# Antibody Fv design against a Heliobacteriaceae HD domain-containing protein

The starting design is an antibody Fv that lies across several helices and loops of its target, an HD domain-containing protein from Heliobacteriaceae.

Target sequence: MQLHADQERKLSKNEMLYCSERRRPYVGHLLAVASMLIECGRPEEEVIAALLHDAVEDQGGRAMAEKIASLFGQDVRDLVLECSDADDTPKPPWLERKQKYLAHLEEASTGALYVSLADKIHNGRSLLHDIERYGEEVWSRFHATKEQTLWYYDEFSKVIRRRLPDEVLVREVTQIVKELHRISSLK

Starting design: VH: QVQLVQSGAEVKKPGSSVKVSCKASGGIFIIHAYSWVRQAPGQGLEWMGGIIVEYGITNYAQKFQGRVTITADESTSTAYMELSSLRSEDTAVYYCARLKSYDEIPYSLDEYYPEIWGQGTTVTVSS VL: QSALTQPASVSASPGQSITISCTGTSSDIGGYGYVSWYQQHPGKAPKLLIFDVNQRASGVSHRFSGSKSGNTASLTISGLQAEDEADYYCASSSSSTPIVFGTGTKVTVL

Computed backbone of the complex, before any changes:
């Protein structure tokens, strides 16, 4: 419950009004993730879950999860909850958090894997875009080092290749990982 | 090398508004997130809200919801905080802070912590 | 939303060690685990000392260390020095507020 309440403010009315003049509004991320699932022929429930995957984190927690179930069905609510990486457990240090997330992916439903795959592809593209545009200062906006970030994307790629071995979209994660290694080695 | 320079002290009457500025230098403004934190005389630090500039995401502490507006101007590398309907208990030093993220692509302010602070702006609300 | 609870003051002689507690709930320190610590000298802005529970910010002396157990985070200052006399604040995320500060602790060096 606290996981969803903590995230519910991402799509507030004020954020929407401010975003009208922003380069990359948050809604663009949600649409990109949903679009990748549509192109992969995924069920409507997964596409809806992708559009809502931060809403429970952003909007009222349990109240939002129950509203999602009421409007879209329990399958959509369950997928949104499964895609949330902030849950009732205490957040450990960065490395342990990422190891727990990767372990979760090993057991996740196929729908959650697709949402996670599309989410990581878009986040990786965004990181690469920012590094190409703004340079090395991008690494200073977050705590993880280049080496830790590369490790995380490498491990994500390994897990997703095991769990979705026939999915063509997985090749995009592989390409993102390759590009992150290339751009991180430039001086 | 990164510096946050805030606007000067203000004296305001109850019922009015104040807008405090926070100009960032020494870094690339748009890729960072910023928060506003106030400290009443003899009191502790109180988070008011923040903005993730690149994505235009704002969050406000519930206590200030409806009275506070946080914005950013990329062309001048400046963050702003406007507090309306001022009362005497709004007398405080107002700090801006540049945030740093625990994750590489954060969309929520709860994944950030204040790292670099401005010098503070004293706002006095006298009745 | 309630501030995280800290002792109002702590004092010790130079060279001694002190520990400042920061107590929250399962909805913040116990739930989120993200803890940062700030030092504030009189009339100055806060300065980051510790992030992610126990990671020192750049340029911060190894005399400062952080830890967490359950709903309580702790900042330890070893080898206390005169310049350590300041106010200290913890911060964490909570279920309702992205950043919540502690009540603050005044450290006096005797």
């Amino acid at each position: 419950m606290q996981l969803h309440a903590d995230q519910e403010r991402k799509l507030s009315k004020n954020e929407m009004l401010y975003c009208s003049e922003r380069r990359r509004p948050y809604v663009g991320h949600l649409l990109a993730v949903a679009s990748m699932l549509i192109e992969c022929g995924r069920p409507e429930e997964e596409v809806i879950a992708a559009l809502l995957h931060d809403a429970v984190e952003d909007q009222g927690g349990r109240a939002m999860a129950e509203k999602i179930a009421s409007l879209f069905g329990q399958d959509v609510r369950d997928l949104v909850l499964e895609c949330s990486d902030a849950d009732d457990t205490p957040k450990p240090p960065w490395l342990e958090r990422k190891q727990k997330y990767l372990a979760h992916l090993e057991e996740a439903s196929t729908g959650a894997l697709y949402v996670s795959l599309a989410d990581k592809i878009h986040n990786g593209r965004s990181l690469l875009h920012d590094i190409e545009r703004y340079g090395e200062e991008v690494w200073s906006r977050f705590h993880a080092t280049k080496e830790q970030t590369l490790w995380y994307y490498d491990e994500f790629s390994k897990v997703i290749r095991r769990r979705l071995p026939d999915e063509v979209l997985v090749r995009e994660v592989t390409q993102i990982v390759k590009e992150l290694h290339r751009i991180s080695s430039l001086k | 090398q990164v510096q946050l320079v805030q606007s000067g002290a203000e004296v305001k009457k109850p019922g009015s508004s104040v807008k405090v500025s926070c100009k960032a230098s020494g870094g690339i403004f748009i890729i960072h997130a910023y928060s506003w934190v106030r400290q009443a005389p003899g009191q502790g630090l109180e988070w008011m809200g923040g903005i993730i500039v690149e994505y235009g995401i704002t969050n406000y502490a519930q206590k200030f919801q409806g009275r506070v507006t946080i914005t950013a101007d990329e062309s001048t590398s400046t963050a702003y905080m406007e507090l309306s309907s001022l009362r005497s208990e709004d007398t405080a030093v107002y700090y801006c802070a540049r945030l740093k993220s625990y994750d590489e692509i954060p969309y929520s302010l709860d994944e950030y912590y204040p790292e670099i602070w401005g010098q503070g702006t004293t706002v006095t609300v006298s009745s | 939303q309630s501030a995280l609870t800290q002792p109002a003051s702590v004092s010790a002689s130079p060279g001694q060690s002190i520990t400042i507690s920061c107590t929250g709930t399962s909805s913040d320190i116990g739930g989120y685990g993200y803890v940062s610590w700030y030092q504030q000298h009189p009339g100055k802005a806060p300065k980051l000392l510790i992030f992610d529970v126990n990671q020192r910010a750049s340029g911060v002396s190894h005399r400062f260390s952080g830890s967490k157990s359950g709903n309580t985070a702790s900042l330890t200052i070893s080898g206390l020095q005169a310049e350590d006399e300041a106010d200290y604040y913890c911060a964490s995320s909570s279920s309702s507020t992205p950043i919540v500060f502690g009540t603050g602790t005044k450290v006096t060096v005797l």

Antibody residues are marked HC (heavy chain) or LC (light chain) and numbered sequentially along each chain. Unmarked residues belong to the target. All structures and effects come from computational prediction, not measurement.

CDR-H3 runs through the middle of the interface. HC Ser101 pairs its backbone with Arg141 and His143, HC Asp103 forms salt bridges with Arg97 and Lys98, and HC Tyr107 rests against Tyr26 and His29. On one flank, CDR-H1 isoleucines cover Tyr134 and Glu137, while CDR-H2 meets Arg24. On the other, CDR-L1 follows the loop around Lys91. Each variant is compared with the parent, the best design up to that point.

## 1. HC D103E

HC D103E is predicted to boost binding. The glutamate keeps both salt bridges, to Arg97 and Lys98, with one more methylene of reach. That slack may let the surrounding loops settle, since HC Glu104 now touches Leu127, HC Tyr107 hydrogen-bonds to His29, and LC Asp52 meets Pro93. This variant becomes the parent.

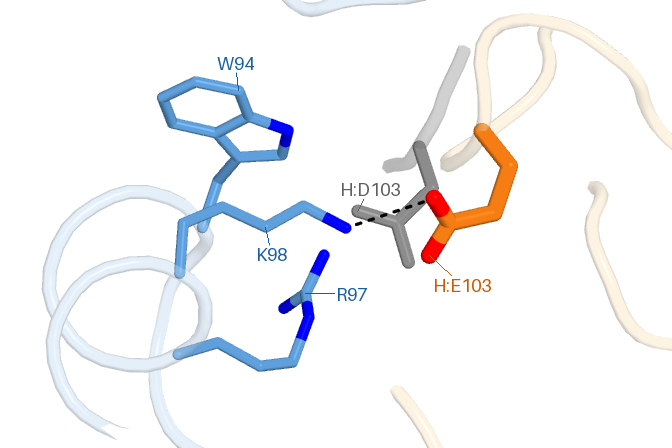
HC D103E near target Trp94, Arg97 and Lys98, with the old side chain gray, the new one orange and the target's residues blue. The close-ups each come from a single predicted structure, whose polar contacts are dashed; the text goes by what most predictions agree on, which may be fewer bonds.

## 2. HC Y102L and LC D52G

Together, HC Y102L and LC D52G diminish predicted binding. In CDR-H3, leucine packs against His143 as the tyrosine did. In CDR-L2, glycine gives up the aspartate's salt bridge to Arg97, its hydrogen bonds to His143 and the Trp94 backbone, and its contact with Pro93. That lost network is the likelier cause, though the swaps are not separated. The parent stays.

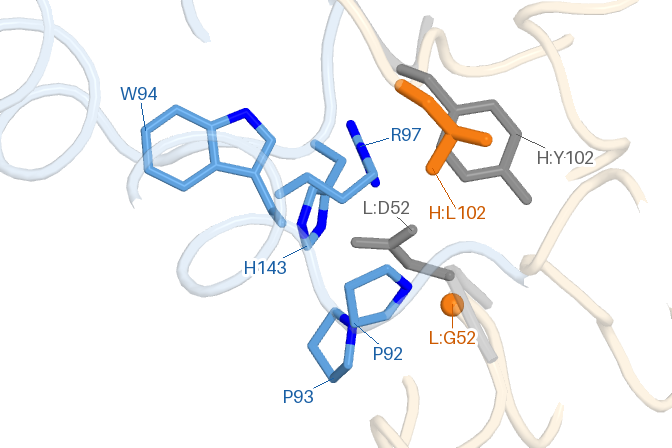
LC D52G and HC Y102L with target Pro93, Trp94, Arg97 and His143.

## 3. HC I31M and LC N54S

Pairing HC I31M with LC N54S is expected to diminish binding. Methionine retains the CDR-H1 packing on Tyr134, Glu137 and Val138 and also reaches Arg141, while LC position 54 only grazes Pro93 with either residue. These local contacts do not explain the decline. Farther off, HC Tyr107 loses its hydrogen bonds to His29 and Asn123. Neither swap is kept.

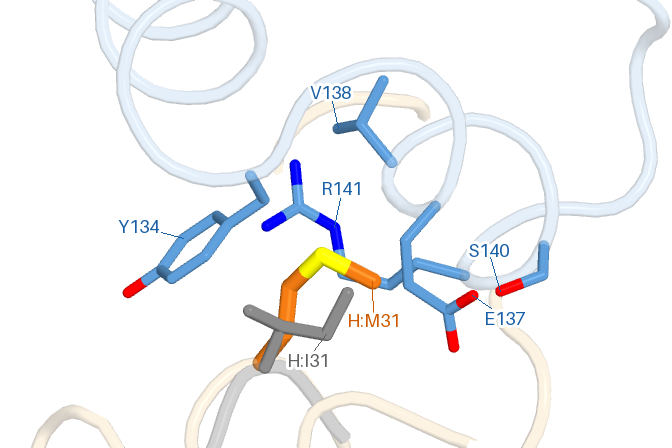
HC I31M beside target Tyr134, Glu137, Val138 and Arg141.

## 4. HC I105S and LC I29F

The variant carrying HC I105S and LC I29F is predicted to boost binding. HC Ile105 lies against Asn123, Ser126 and Leu127, whereas serine touches only Asn123 and hydrogen-bonds to its backbone. A small hydroxyl may suit this partly polar spot.

LC Phe29 makes no lasting contact where isoleucine brushed Pro90, but its loop engages differently: LC Gly33 replaces LC Gly31 in backbone pairing with Lys91, and LC Val35 meets Pro90. Either swap could be responsible, and both carry forward.

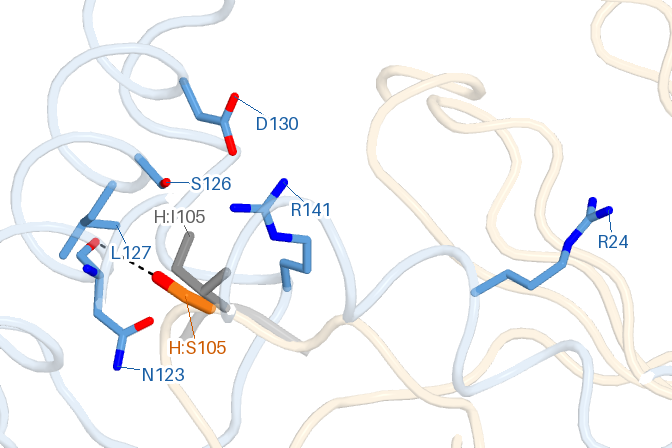
HC I105S among target Asn123, Ser126 and Leu127.

## 5. HC L99E and LC Y32S

With HC L99E and LC Y32S, predicted binding is essentially unchanged. HC position 99, in CDR-H3, stays off the target. LC Tyr32 packs on Pro90 and makes backbone hydrogen bonds with Thr89 and Lys91, while serine retains only a bond to Lys91. The ring therefore seems dispensable, unless new contacts elsewhere, such as HC Ile57 on Tyr26, compensate. The parent is retained.

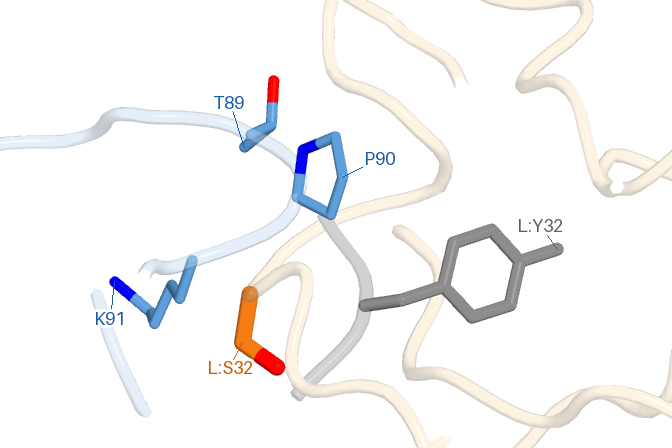
LC Y32S alongside target Thr89, Pro90 and Lys91.

## 6. LC Y34D

LC Y34D is predicted to diminish binding. This CDR-L1 tyrosine packs against Lys91, Pro92, Trp94 and Arg97 and hydrogen-bonds to the arginine. Aspartate offers only a salt bridge to Arg97, and the antibody shifts on the target. An added charge pair apparently cannot replace the ring's broad packing, so the tyrosine stays.

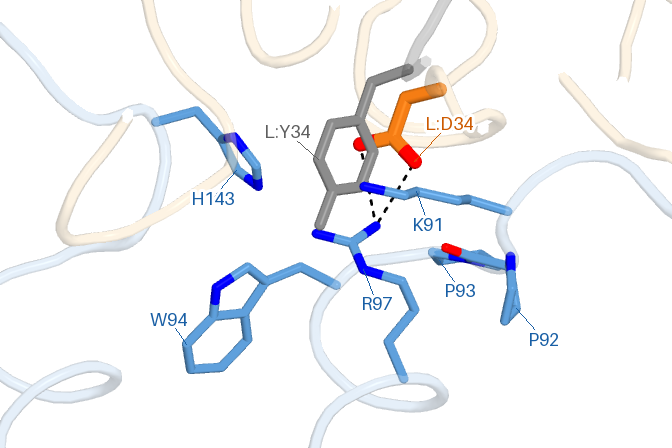
LC Y34D facing target Lys91, Pro92, Trp94 and Arg97.

## 7. HC Y107K and LC P98V

Combining HC Y107K with LC P98V sharply diminishes predicted binding. Lysine abandons the packing on Tyr26 and His29 for a salt bridge to Asp54. The Fv shifts, and HC Glu104 moves from Phe142 and Tyr153 toward Trp94, Lys98 and Tyr152. Losing the ring contacts is a plausible cause. LC position 98 in CDR-L3 holds no target contact either way, but removing its proline could also alter the loop. Both swaps are dropped.

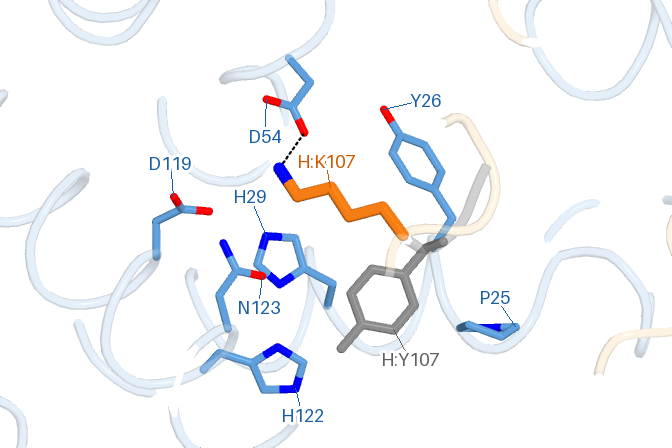
HC Y107K with target Tyr26, His29 and Asp54.

## 8. HC L99E

On its own, HC L99E leaves predicted binding about level. Neither side chain engages the target, although the Fv repositions, trading HC Glu104 contacts with Phe142 and Tyr153 for hydrogen bonds elsewhere. This suggests that LC Y32S is also roughly neutral in variant 5. The parent stands.

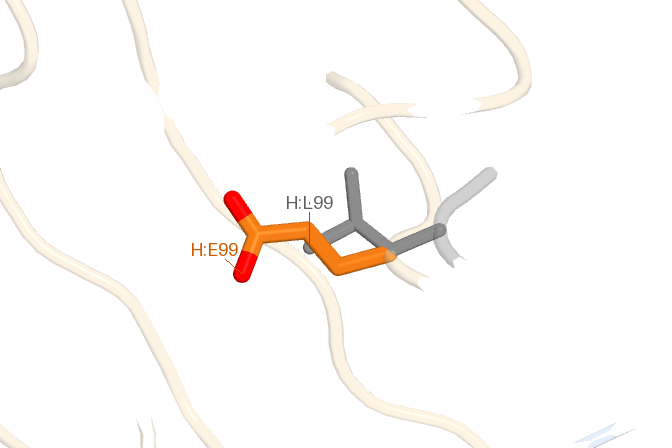
HC L99E, with no target residue close enough to be drawn.

## 9. HC T58N

HC T58N has no appreciable effect on predicted binding. The CDR-H2 threonine only skims Glu21, and asparagine makes no persistent contact, so little seems to be at stake at this edge. The swap is not adopted.

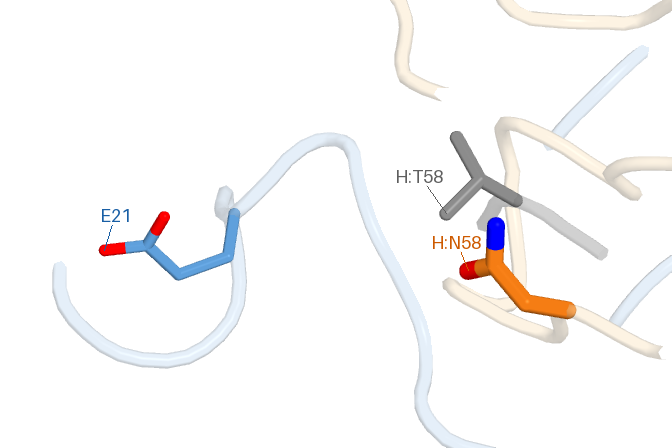
HC T58N near target Glu21.

## 10. HC P106A and LC Y32S

A boost in binding is predicted for HC P106A with LC Y32S. LC Ser32 again keeps just a backbone hydrogen bond to Lys91, and HC position 106 does not engage the target as proline or alanine. The Fv nevertheless resettles. HC Arg98 forms a salt bridge with Glu137, HC Ile31 meets Arg141 and HC Lys100 meets Ser140, while HC Glu104 leaves Tyr153.

Since LC Y32S looks neutral in variant 5, freeing the CDR-H3 backbone from proline may be what helps, but HC P106A is never tried alone. The pair becomes the new parent.

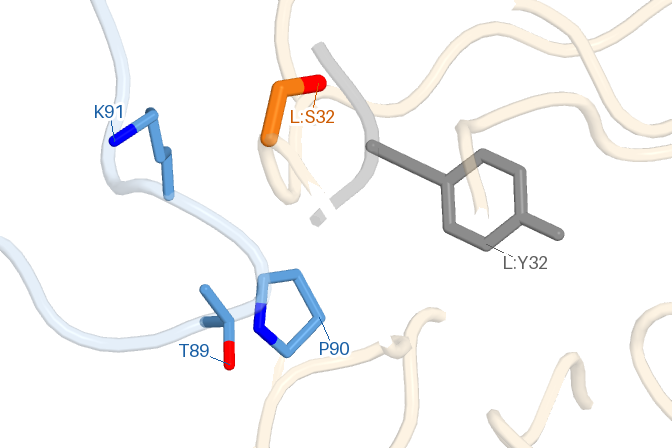
LC Y32S next to target Thr89, Pro90 and Lys91.

## 11. HC I30W and LC Y34W

HC I30W and LC Y34W together are predicted to diminish binding greatly. HC Trp30 keeps the CDR-H1 contact with Tyr134 and adds Arg22, and LC Trp34 packs on Lys91 and Arg97 like the tyrosine. However, HC Glu104 loses its hold on Trp94 and Ala144. One or both bulky rings may disturb the seating of CDR-H3, though the local contacts show no clear fault. The parent stays.

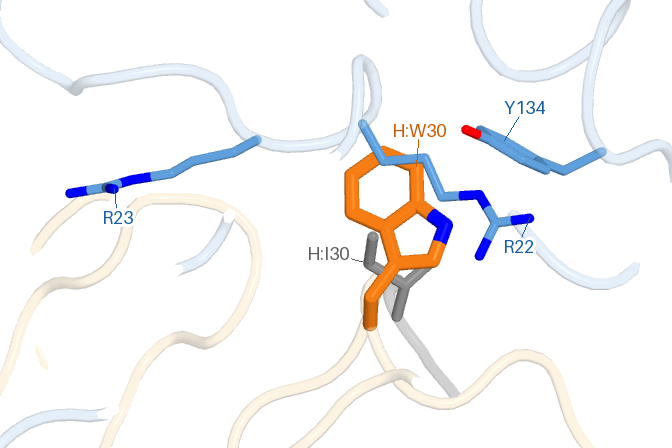
HC I30W near target Arg22, Arg23 and Tyr134.

## 12. HC Y55N and HC Y107R

Predicted binding holds roughly steady with HC Y55N and HC Y107R. In CDR-H2, asparagine reduces the packing on Arg24 to a light touch. HC Arg107 preserves the tyrosine's packing on Tyr26 and His29 and its hydrogen bond to Asn123, adding Pro25 packing and bonds to His29 and His122. Its flat guanidinium group may stand in for a ring in a way that lysine, in variant 7, does not. Neither swap carries forward.

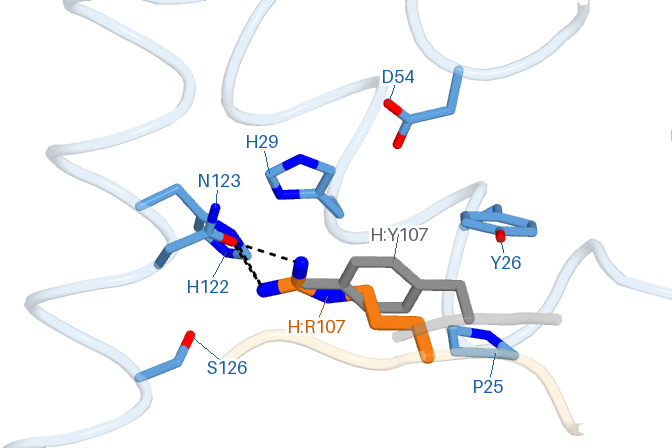
HC Y107R among target Tyr26, His29, His122 and Asn123.

## 13. HC Y55T

HC Y55T makes little difference to predicted binding. Threonine only brushes Arg23 and Arg24, where tyrosine lies against Arg24. Together with the asparagine result, this suggests that the ring contributes little. The parent is unchanged.

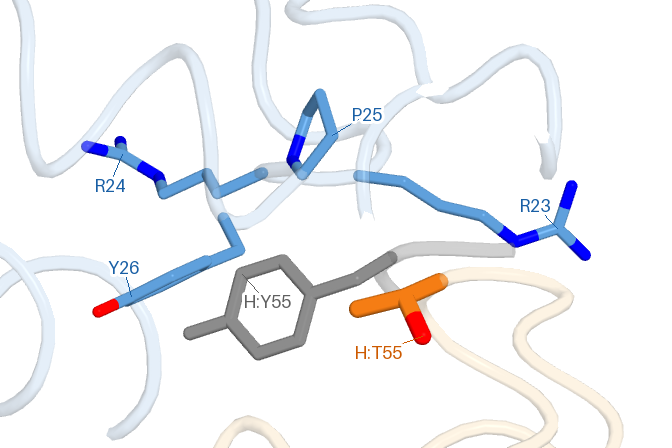
HC Y55T beside target Arg23 and Arg24.

## 14. HC Y102F and HC E111G

The CDR-H3 pair HC Y102F and HC E111G is expected to diminish binding. Phenylalanine still packs on His143, but the backbone hydrogen bond at this position moves from Arg97 to His143. Glycine removes a negative charge close to Asp58, which ought to ease repulsion, yet HC Glu104 loses Trp94. The missing hydroxyl or a looser loop could be responsible. Both swaps are discarded.

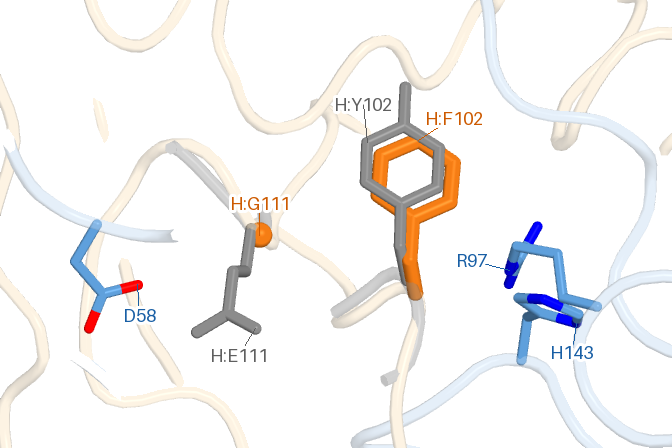
HC Y102F and HC E111G with target Asp58, Arg97 and His143.

## 15. HC Y113F and LC D52G

HC Y113F with LC D52G is predicted to diminish binding. The CDR-H3 ring remains against His143, but LC Gly52 again forfeits the polar links to Trp94, Arg97 and His143. HC Glu54 also loses its salt bridge to Arg24. Two declines sharing LC D52G point to the aspartate, although neither isolates it. The parent is kept.

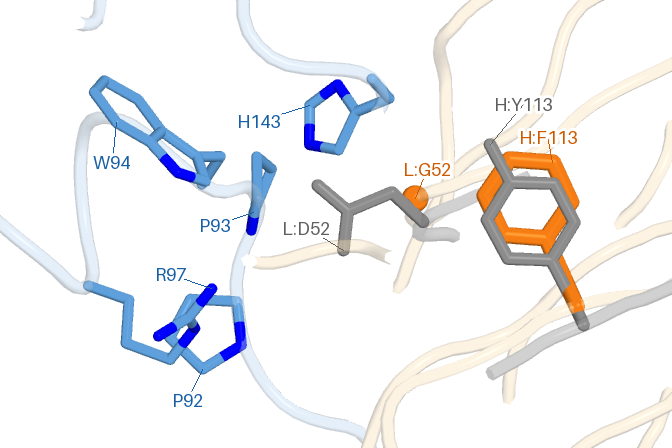
LC D52G and HC Y113F with target Pro93, Trp94, Arg97 and His143.

## The best design

Variant 10 is the best overall, carrying HC D103E, HC I105S, HC P106A, LC I29F and LC Y32S. It is predicted to bind far better than the start, with a confidently modelled interface.

Final design: VH: QVQLVQSGAEVKKPGSSVKVSCKASGGIFIIHAYSWVRQAPGQGLEWMGGIIVEYGITNYAQKFQGRVTITADESTSTAYMELSSLRSEDTAVYYCARLKSYEESAYSLDEYYPEIWGQGTTVTVSS VL: QSALTQPASVSASPGQSITISCTGTSSDFGGSGYVSWYQQHPGKAPKLLIFDVNQRASGVSHRFSGSKSGNTASLTISGLQAEDEADYYCASSSSSTPIVFGTGTKVTVL

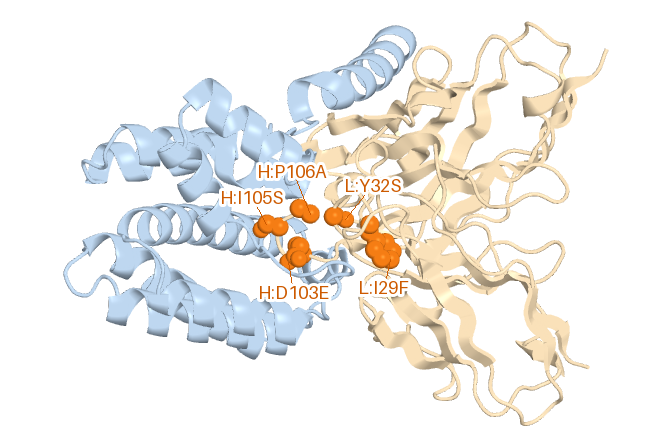
The whole final complex, with the target pale blue, the binder pale orange and the side chains that differ from the start as orange spheres.

## What the target wants

The predictions favor acidic side chains facing Arg97 and Lys98. Glutamate outperforms aspartate at HC 103, and LC Asp52 appears valuable for linking Trp94, Arg97 and His143. Beside them, LC 34 is best left as tyrosine, packed against Lys91 and Arg97.

Near Asn123, the favored design has a small polar residue at HC 105 followed by alanine, though each arrives with a second swap. HC 107 seems to need a flat group, tyrosine or arginine, against Tyr26 and His29. The best design also retains CDR-H1 isoleucines over Tyr134, HC Tyr102 on His143, and backbone pairing from HC Ser101 to Arg141 and His143 and from CDR-L1 to Lys91. HC 55, HC 58, HC 99 and LC 32 tolerate the replacements tried.

The predictions argue against trading ring packing for a lone salt bridge, stripping LC Asp52, or placing tryptophans at HC 30 and LC 34 together. Acidic antibody residues still sit near Asp58, Asp85 and Asp130, but the one variant that removes such a charge, alongside another swap, is predicted to bind less well.